# Mutations in a minibinder against a HEPN domain protein

The target was a HEPN domain protein from the TACK group.

Target sequence: MSLDKVRSLLNQAEDIKVACYDKCISSSYFSCRMMVEIFLRSMGIGQLPRRDDKLANLLRNQGLREEADTLLFLYDMRKKADYGWSIAGKEEAEESLKAAKSLISSISGRMKLKLI

Starting binder sequence: MSLKEQLFQSLEEQKEIVKESVTPKDADQGELLVIAIDILITVLKLMPDDPDVLNEFREEVMEVYAGVMAFAKDNEEAANQ

The predicted pose of the binder on its target:
């Protein structure tokens, strides 16, 4: 249950820096998830699955294999941060933001080519 | 003011809060937060004017806002350390 994670973060006032890295990771995943949904809807797919593995398969069907892998990587990073197995650090946040930039750049470039 | 315009304004304000709050000690966190906010702004620019989608995005903007305010508070308190 995510309530236990929220309470843990609120009780760890001295871990405010950890919270910033976690937000970078979760925001990276969310940004990519939204970008993928925007792209797939632009391709005419109206009802999108909620599960990330099924969403990734839709990307693969569109020839976006690298982007599908990136979405699932970011999903996994967010889950690890949410479940508290390890405290997210600078390296994990940087990797997540870099991956998100790459996916968004790739998909927005494809959307431009489609509009031509 | 539309919801989309309100979200742009919120994200720009959050970015300014981070920049004003950063110290040399916490420059890495501040830099990464600014990058995350810029990514959200980029996605918002491409987002359709769909209330359900924008409200879901708003929930994420509020989650990032909590992180920004925690960052700003920590740097204010740690200024003498």
């Amino acid at each position: 249950m995510s309530l236990d994670k929220v309470r843990s973060l609120l009780n760890q006032a001295e871990d405010i820096k950890v919270a910033c890295y976690d937000k970078c990771i979760s925001s990276s995943y969310f940004s990519c998830r939204m970008m993928v949904e925007i792209f797939l809807r632009s391709m005419g797919i109206g009802q999108l699955p909620r599960r990330d593995d099924k969403l990734a398969n839709l990307l693969r069907n569109q020839g976006l294999r690298e982007e599908a892998d990136t979405l699932l990587f970011l999903y996994d990073m967010r889950k690890k941060a949410d479940y508290g197995w390890s405290i997210a650090g600078k390296e994990e946040a940087e990797e997540s933001l870099k991956a998100a930039k790459s996916l968004i750049s790739s998909i927005s470039g494809r959307m431009k080519l489609k509009l031509i | 003011m539309s919801l989309k315009e309100q979200l742009f304004q919120s994200l720009e304000e959050q970015k300014e809060i981070v920049k004003e709050s950063v110290t040399p000690k916490d420059a890495d966190q501040g830099e990464l937060l600014v990058i995350a906010i810029d990514i959200l702004i980029t996605v918002l620019k491409l987002m359709p004017d769909d209330p359900d989608v924008l409200n879901e995005f708003r929930e994420e903007v509020m989650e990032v806002y909590a992180g920004v305010m925690a960052f700003a508070k920590d740097n204010e308190e740690a200024a003498n350390q």

Every structure and binding effect described here was predicted by computer, not measured.

## A70M

What A70M did, basically, was leave predicted binding about where it was. On helix 3 of the binder, A70 had only grazed the target's I16, and methionine only grazed the target's A19. The longer side chain apparently found nothing to settle into, and the starting design remained the template, the best binder so far.

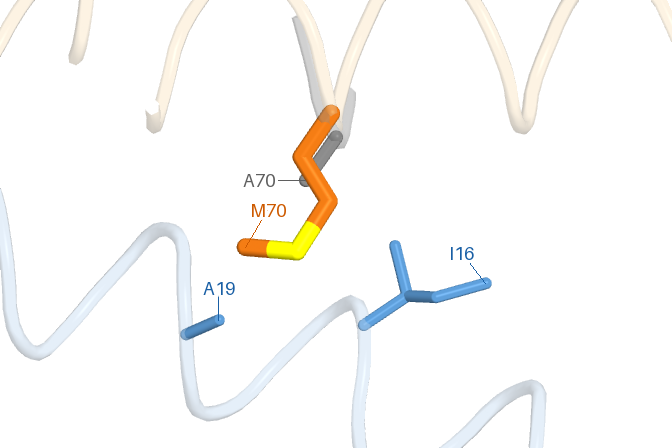
A70M with target residues I16 and A19, showing the old side chain in gray, the new one in orange and the target's residues in blue. Here and below, any dashes link polar atoms that lie close in one sampled model; the discussion ignores those that don't recur across predictions.

## V43F

For the V43F mutant, the computed verdict was strongly detrimental. V43, on binder helix 2, had nestled against the target's S31 and I104, whereas the mutant could not be placed reliably on the target. There were therefore no new contacts to read, but an aromatic ring was plausibly too large for a space that suited valine.

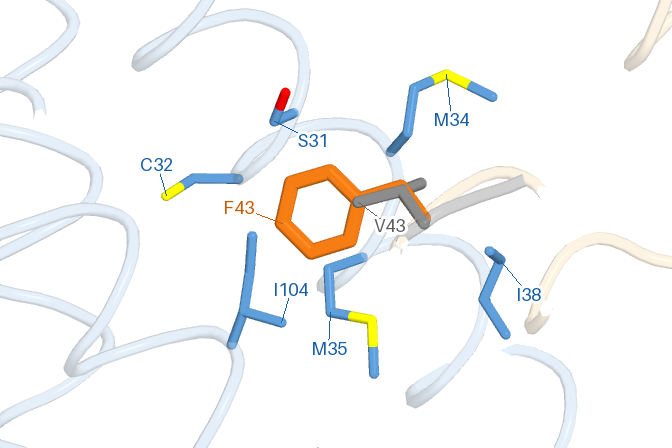
V43F laid onto the template's pose, with target residues S31, C32, M34, M35, I38 and I104.

## L32N

The binder with L32N was predicted to bind far less avidly than the template. L32, also on helix 2, had lain against the target's Y21, E94 and L97, and with asparagine no dependable binding arrangement emerged. A short polar amide is costly to bury, so the mutation probably removed an important hydrophobic anchor.

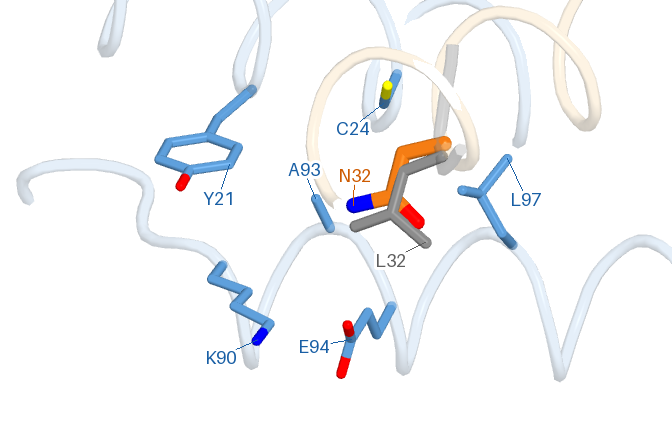
L32N with target residues Y21, C24, K90, A93, E94 and L97.

## D26Y

Given D26Y, the model expected improved binding. D26 sat in a binder loop and had no consistent contact with the target, while tyrosine just brushed the target's K17. An aromatic ring can rest along a lysine side chain, but so light a contact did not fully explain the gain. This mutant became the template.

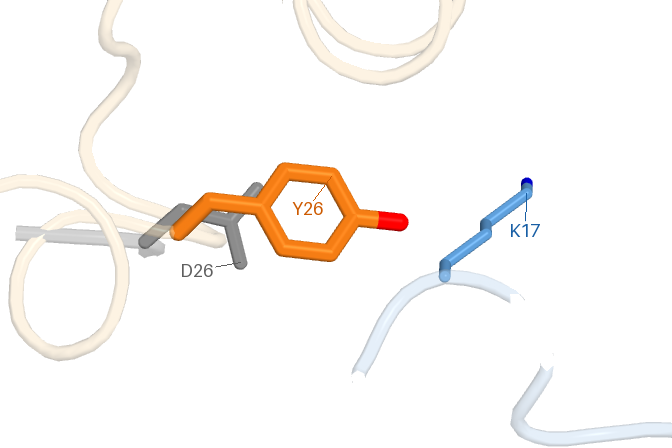
D26Y with target residue K17.

## Q29L

In comparison to the template, the binder carrying Q29L showed a large loss of predicted affinity. Both side chains at this helix 2 position rested on the target's C20 and Y21, so the differences lay elsewhere. Binder A36 lost target C24, binder L40 lost target F30, and binder E56 no longer sat near the similarly charged target E37. Leucine may have disturbed the seating of the helix, outweighing any relief from charge repulsion.

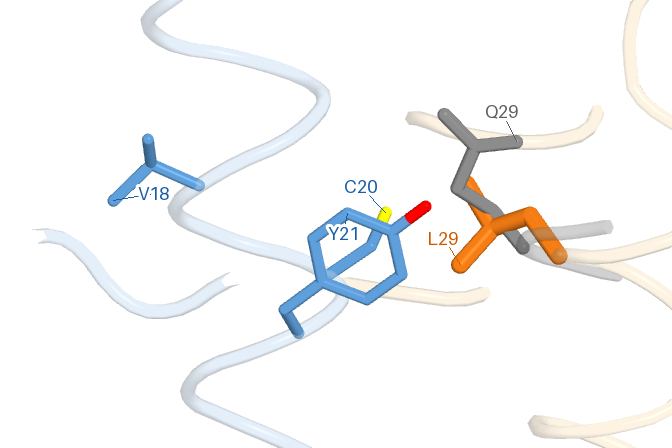
Q29L with target residues V18, C20 and Y21.

## P48V

What P48V did, in essence, was leave modelled binding as it was. This binder loop proline had leaned on the target's I38, and valine made no lasting contact. That interaction seemed dispensable, perhaps because binder M47 also lay against I38. With nothing gained, the template kept its proline.

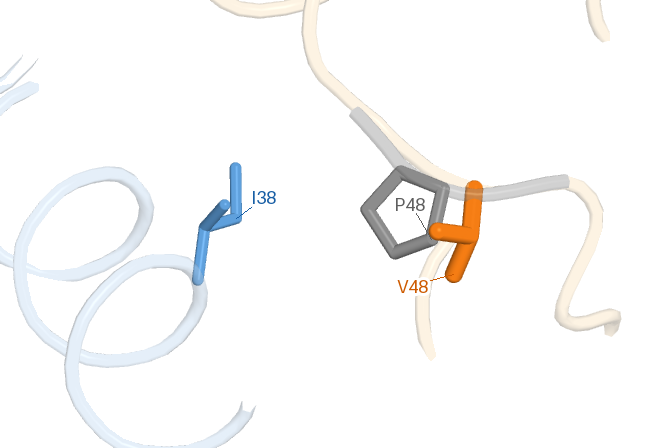
P48V with target residue I38.

## V53M

On V53M, the predicted verdict was beneficial. V53, on binder helix 3, had scarcely reached the target's M34. Methionine stretched across the target's M34, E37, I38 and R41, while binder D50 gained a salt bridge to R41 and binder E56 came against target F30. A long, flexible side chain probably covered surface that valine was too short to reach, including the nonpolar stems of charged residues. V53M joined D26Y in the template.

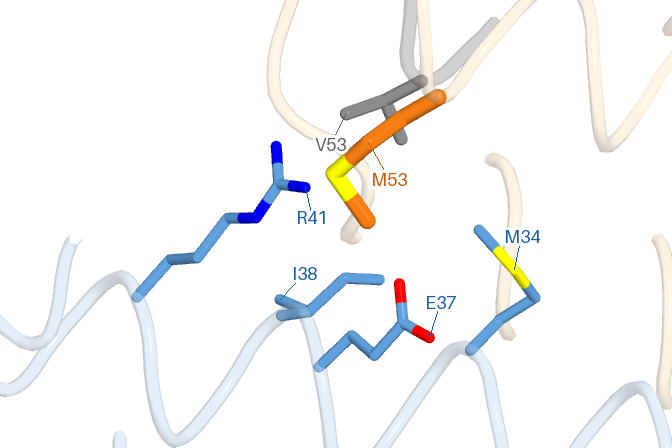
V53M with target residues M34, E37, I38 and R41.

## D50L

The binder with D50L was expected to bind about as avidly as the template. This loop position traded its salt bridge with the target's R41 for a glancing contact, and binder M53 lost its close fit against the target's M34, I38 and R41. Exposed salt bridges often contribute little, because water competes for both charges. Why the looser M53 carried no clear penalty was not evident, and the mutation was not kept.

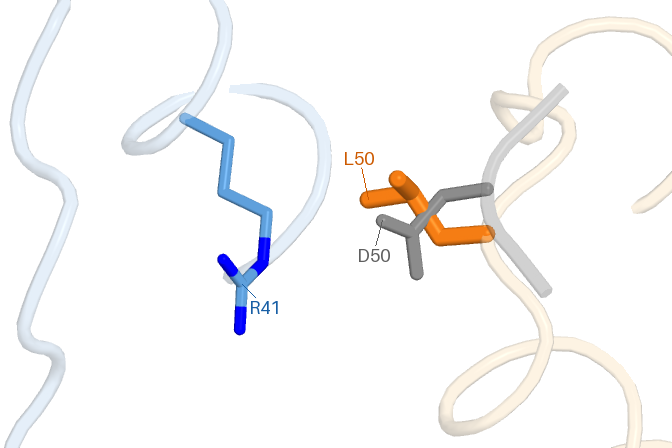
D50L with target residue R41.

## V64E

Given V64E, the model expected greatly diminished binding. V64, on helix 3, had only skimmed the target's K23 and S27. Glutamate made a salt bridge and a backbone hydrogen bond with K23, plus a hydrogen bond to target S26, and the binder shifted. Its Y26 settled on target K17, its Y65 hydrogen-bonded to target S27 and its V68 met target K23, while its E56 left target F30.

So why did the new bonds not help? One reading is that they could not repay the cost of stripping water from a charge and moving the binder to accommodate it.

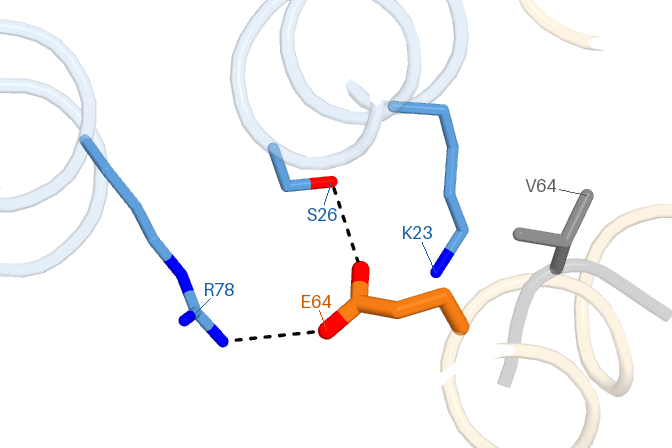
V64E, with the old binder laid onto the new pose, beside target residues K23, S26 and R78.

## L33F

Compared with the template, the binder carrying L33F showed essentially no change in predicted affinity. L33, on helix 2, had rested against the target's C20. Phenylalanine kept that contact and added the target's K23. There seemed to be room for a ring here but little reward for it, so leucine stayed.

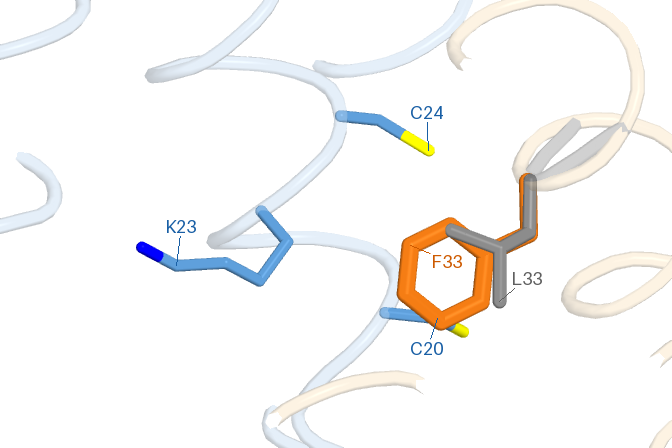
L33F with target residues C20, K23 and C24.

## L33V

What L33V did, basically, was leave predicted binding unchanged. The smaller valine still reached the target's C20, as leucine had. Taken with the phenylalanine mutant, this suggested a position that accepted hydrophobic side chains of quite different sizes. The template again stayed as it was.

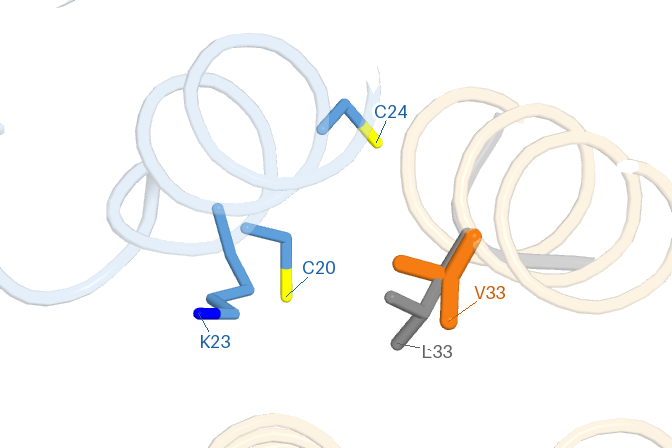
L33V with target residues C20, K23 and C24.

## L40F

For L40F, the computed verdict was detrimental. L40, on binder helix 2, had lain against the target's F30, and phenylalanine pressed on the target's S27 and S31 as well. Touching more of the target need not mean fitting it better, and the rigid ring may have crowded the facing helix.

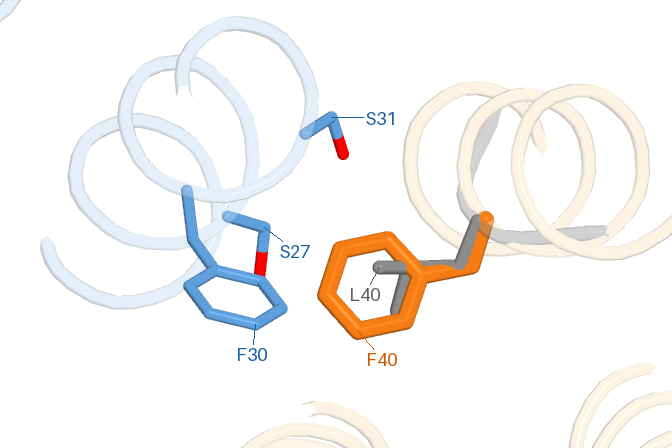
L40F with target residues S27, F30 and S31.

## D50W

The binder with D50W was predicted to bind about as avidly as the template. Tryptophan lay against the target's R41 in place of the old salt bridge. Binder D52 took over the charge pairing with R41, and binder E56 lost contact with target F30. These changes may have offset one another, though with D50L also neutral, the simpler inference was that this loop position mattered little. Aspartate was retained.

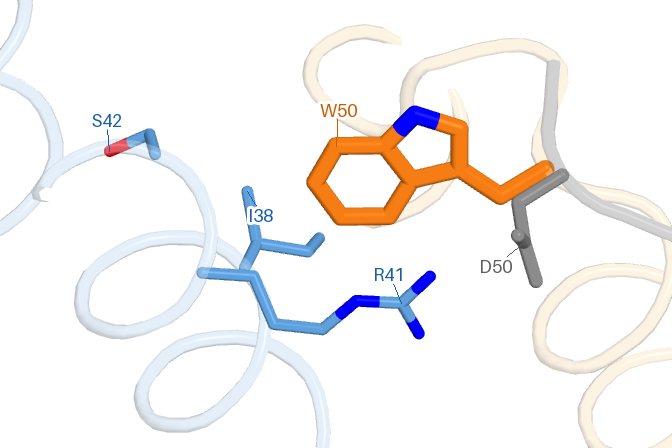
D50W with target residues I38, R41 and S42.

## E60D

Given E60D, the model expected diminished binding. Both acids at this helix 3 position contacted the target's F30, but with aspartate the binder's L40 and E56 lost their hold on that ring. The charge was the same, which pointed to length: glutamate's extra methylene probably helped maintain the fit around F30. Aspartate is also less favorable in a helix.

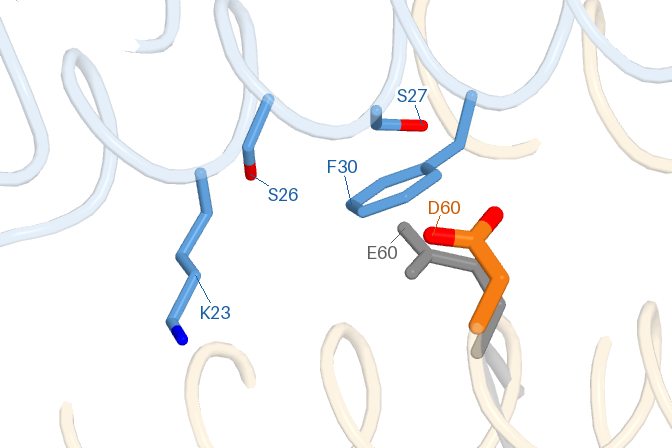
E60D with target residues K23, S26, S27 and F30.

## F57V

Relative to the template, the binder carrying F57V showed no real change in computed affinity. On helix 3, valine met the target's F30 as phenylalanine had. Meanwhile binder I39 gained contact with target L97, and binder M53 lost target M34. An aromatic partner for F30 seemed unnecessary at this position, but the mutation brought no advantage and was not carried forward.

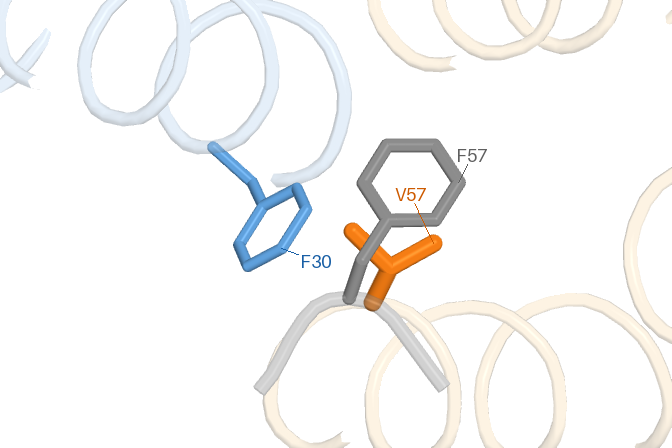
F57V with target residue F30.

## M53S

What M53S did, basically, was reduce predicted binding. Where methionine had spread from helix 3 over the target's M34, E37, I38 and R41, serine made only faint contact with M34 and R41. The salt bridge from binder D50 to target R41 also disappeared. Both valine and serine thus fell short of methionine, consistent with a need for nonpolar reach.

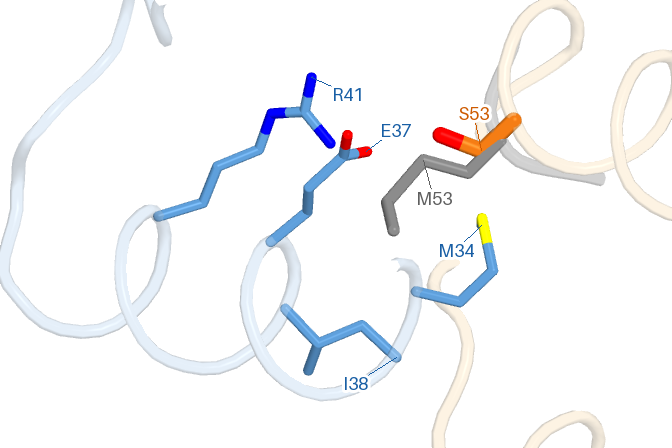
M53S with target residues M34, E37, I38 and R41.

## D26Y with V53M, and what the target wanted

The best design carried D26Y and V53M, and it was predicted to bind far better than the starting binder, with a confidently modelled interface.

Final binder sequence: MSLKEQLFQSLEEQKEIVKESVTPKYADQGELLVIAIDILITVLKLMPDDPDMLNEFREEVMEVYAGVMAFAKDNEEAANQ

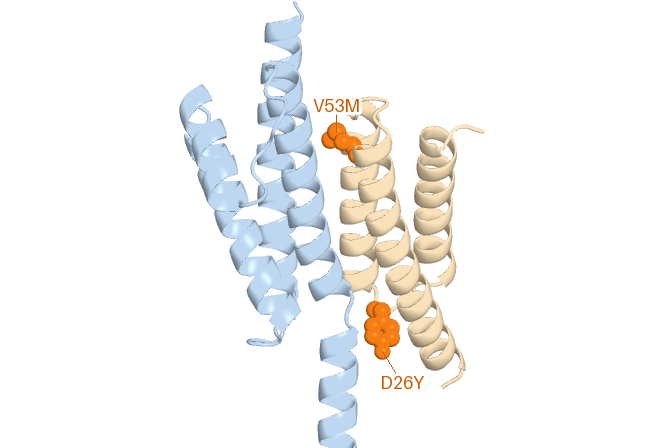
The whole final complex, with the target in pale blue, the binder in pale orange and the side chains changed by D26Y and V53M as orange spheres.

So what did this target want? The predictions favored a closely fitted aliphatic face on binder helix 2, with L32 against the target's Y21 and L97, L40 against its F30, and V43 against its S31 and I104. They also strongly preferred glutamine to leucine at binder position 29. On helix 3, they favored a long, flexible methionine at 53, toward the target's M34 and I38, and the full length of glutamate at 60, beside its F30. Tyrosine did better than aspartate at binder loop position 26, while binder positions 33, 48, 50, 57 and 70 tolerated the mutations tried.

The predictions argued against aromatic bulk at binder positions 40 and 43, small polar side chains at 32 and 53, and a negative charge at 64. Above all, they favored keeping the central fit intact while reaching for nearby nonpolar surface.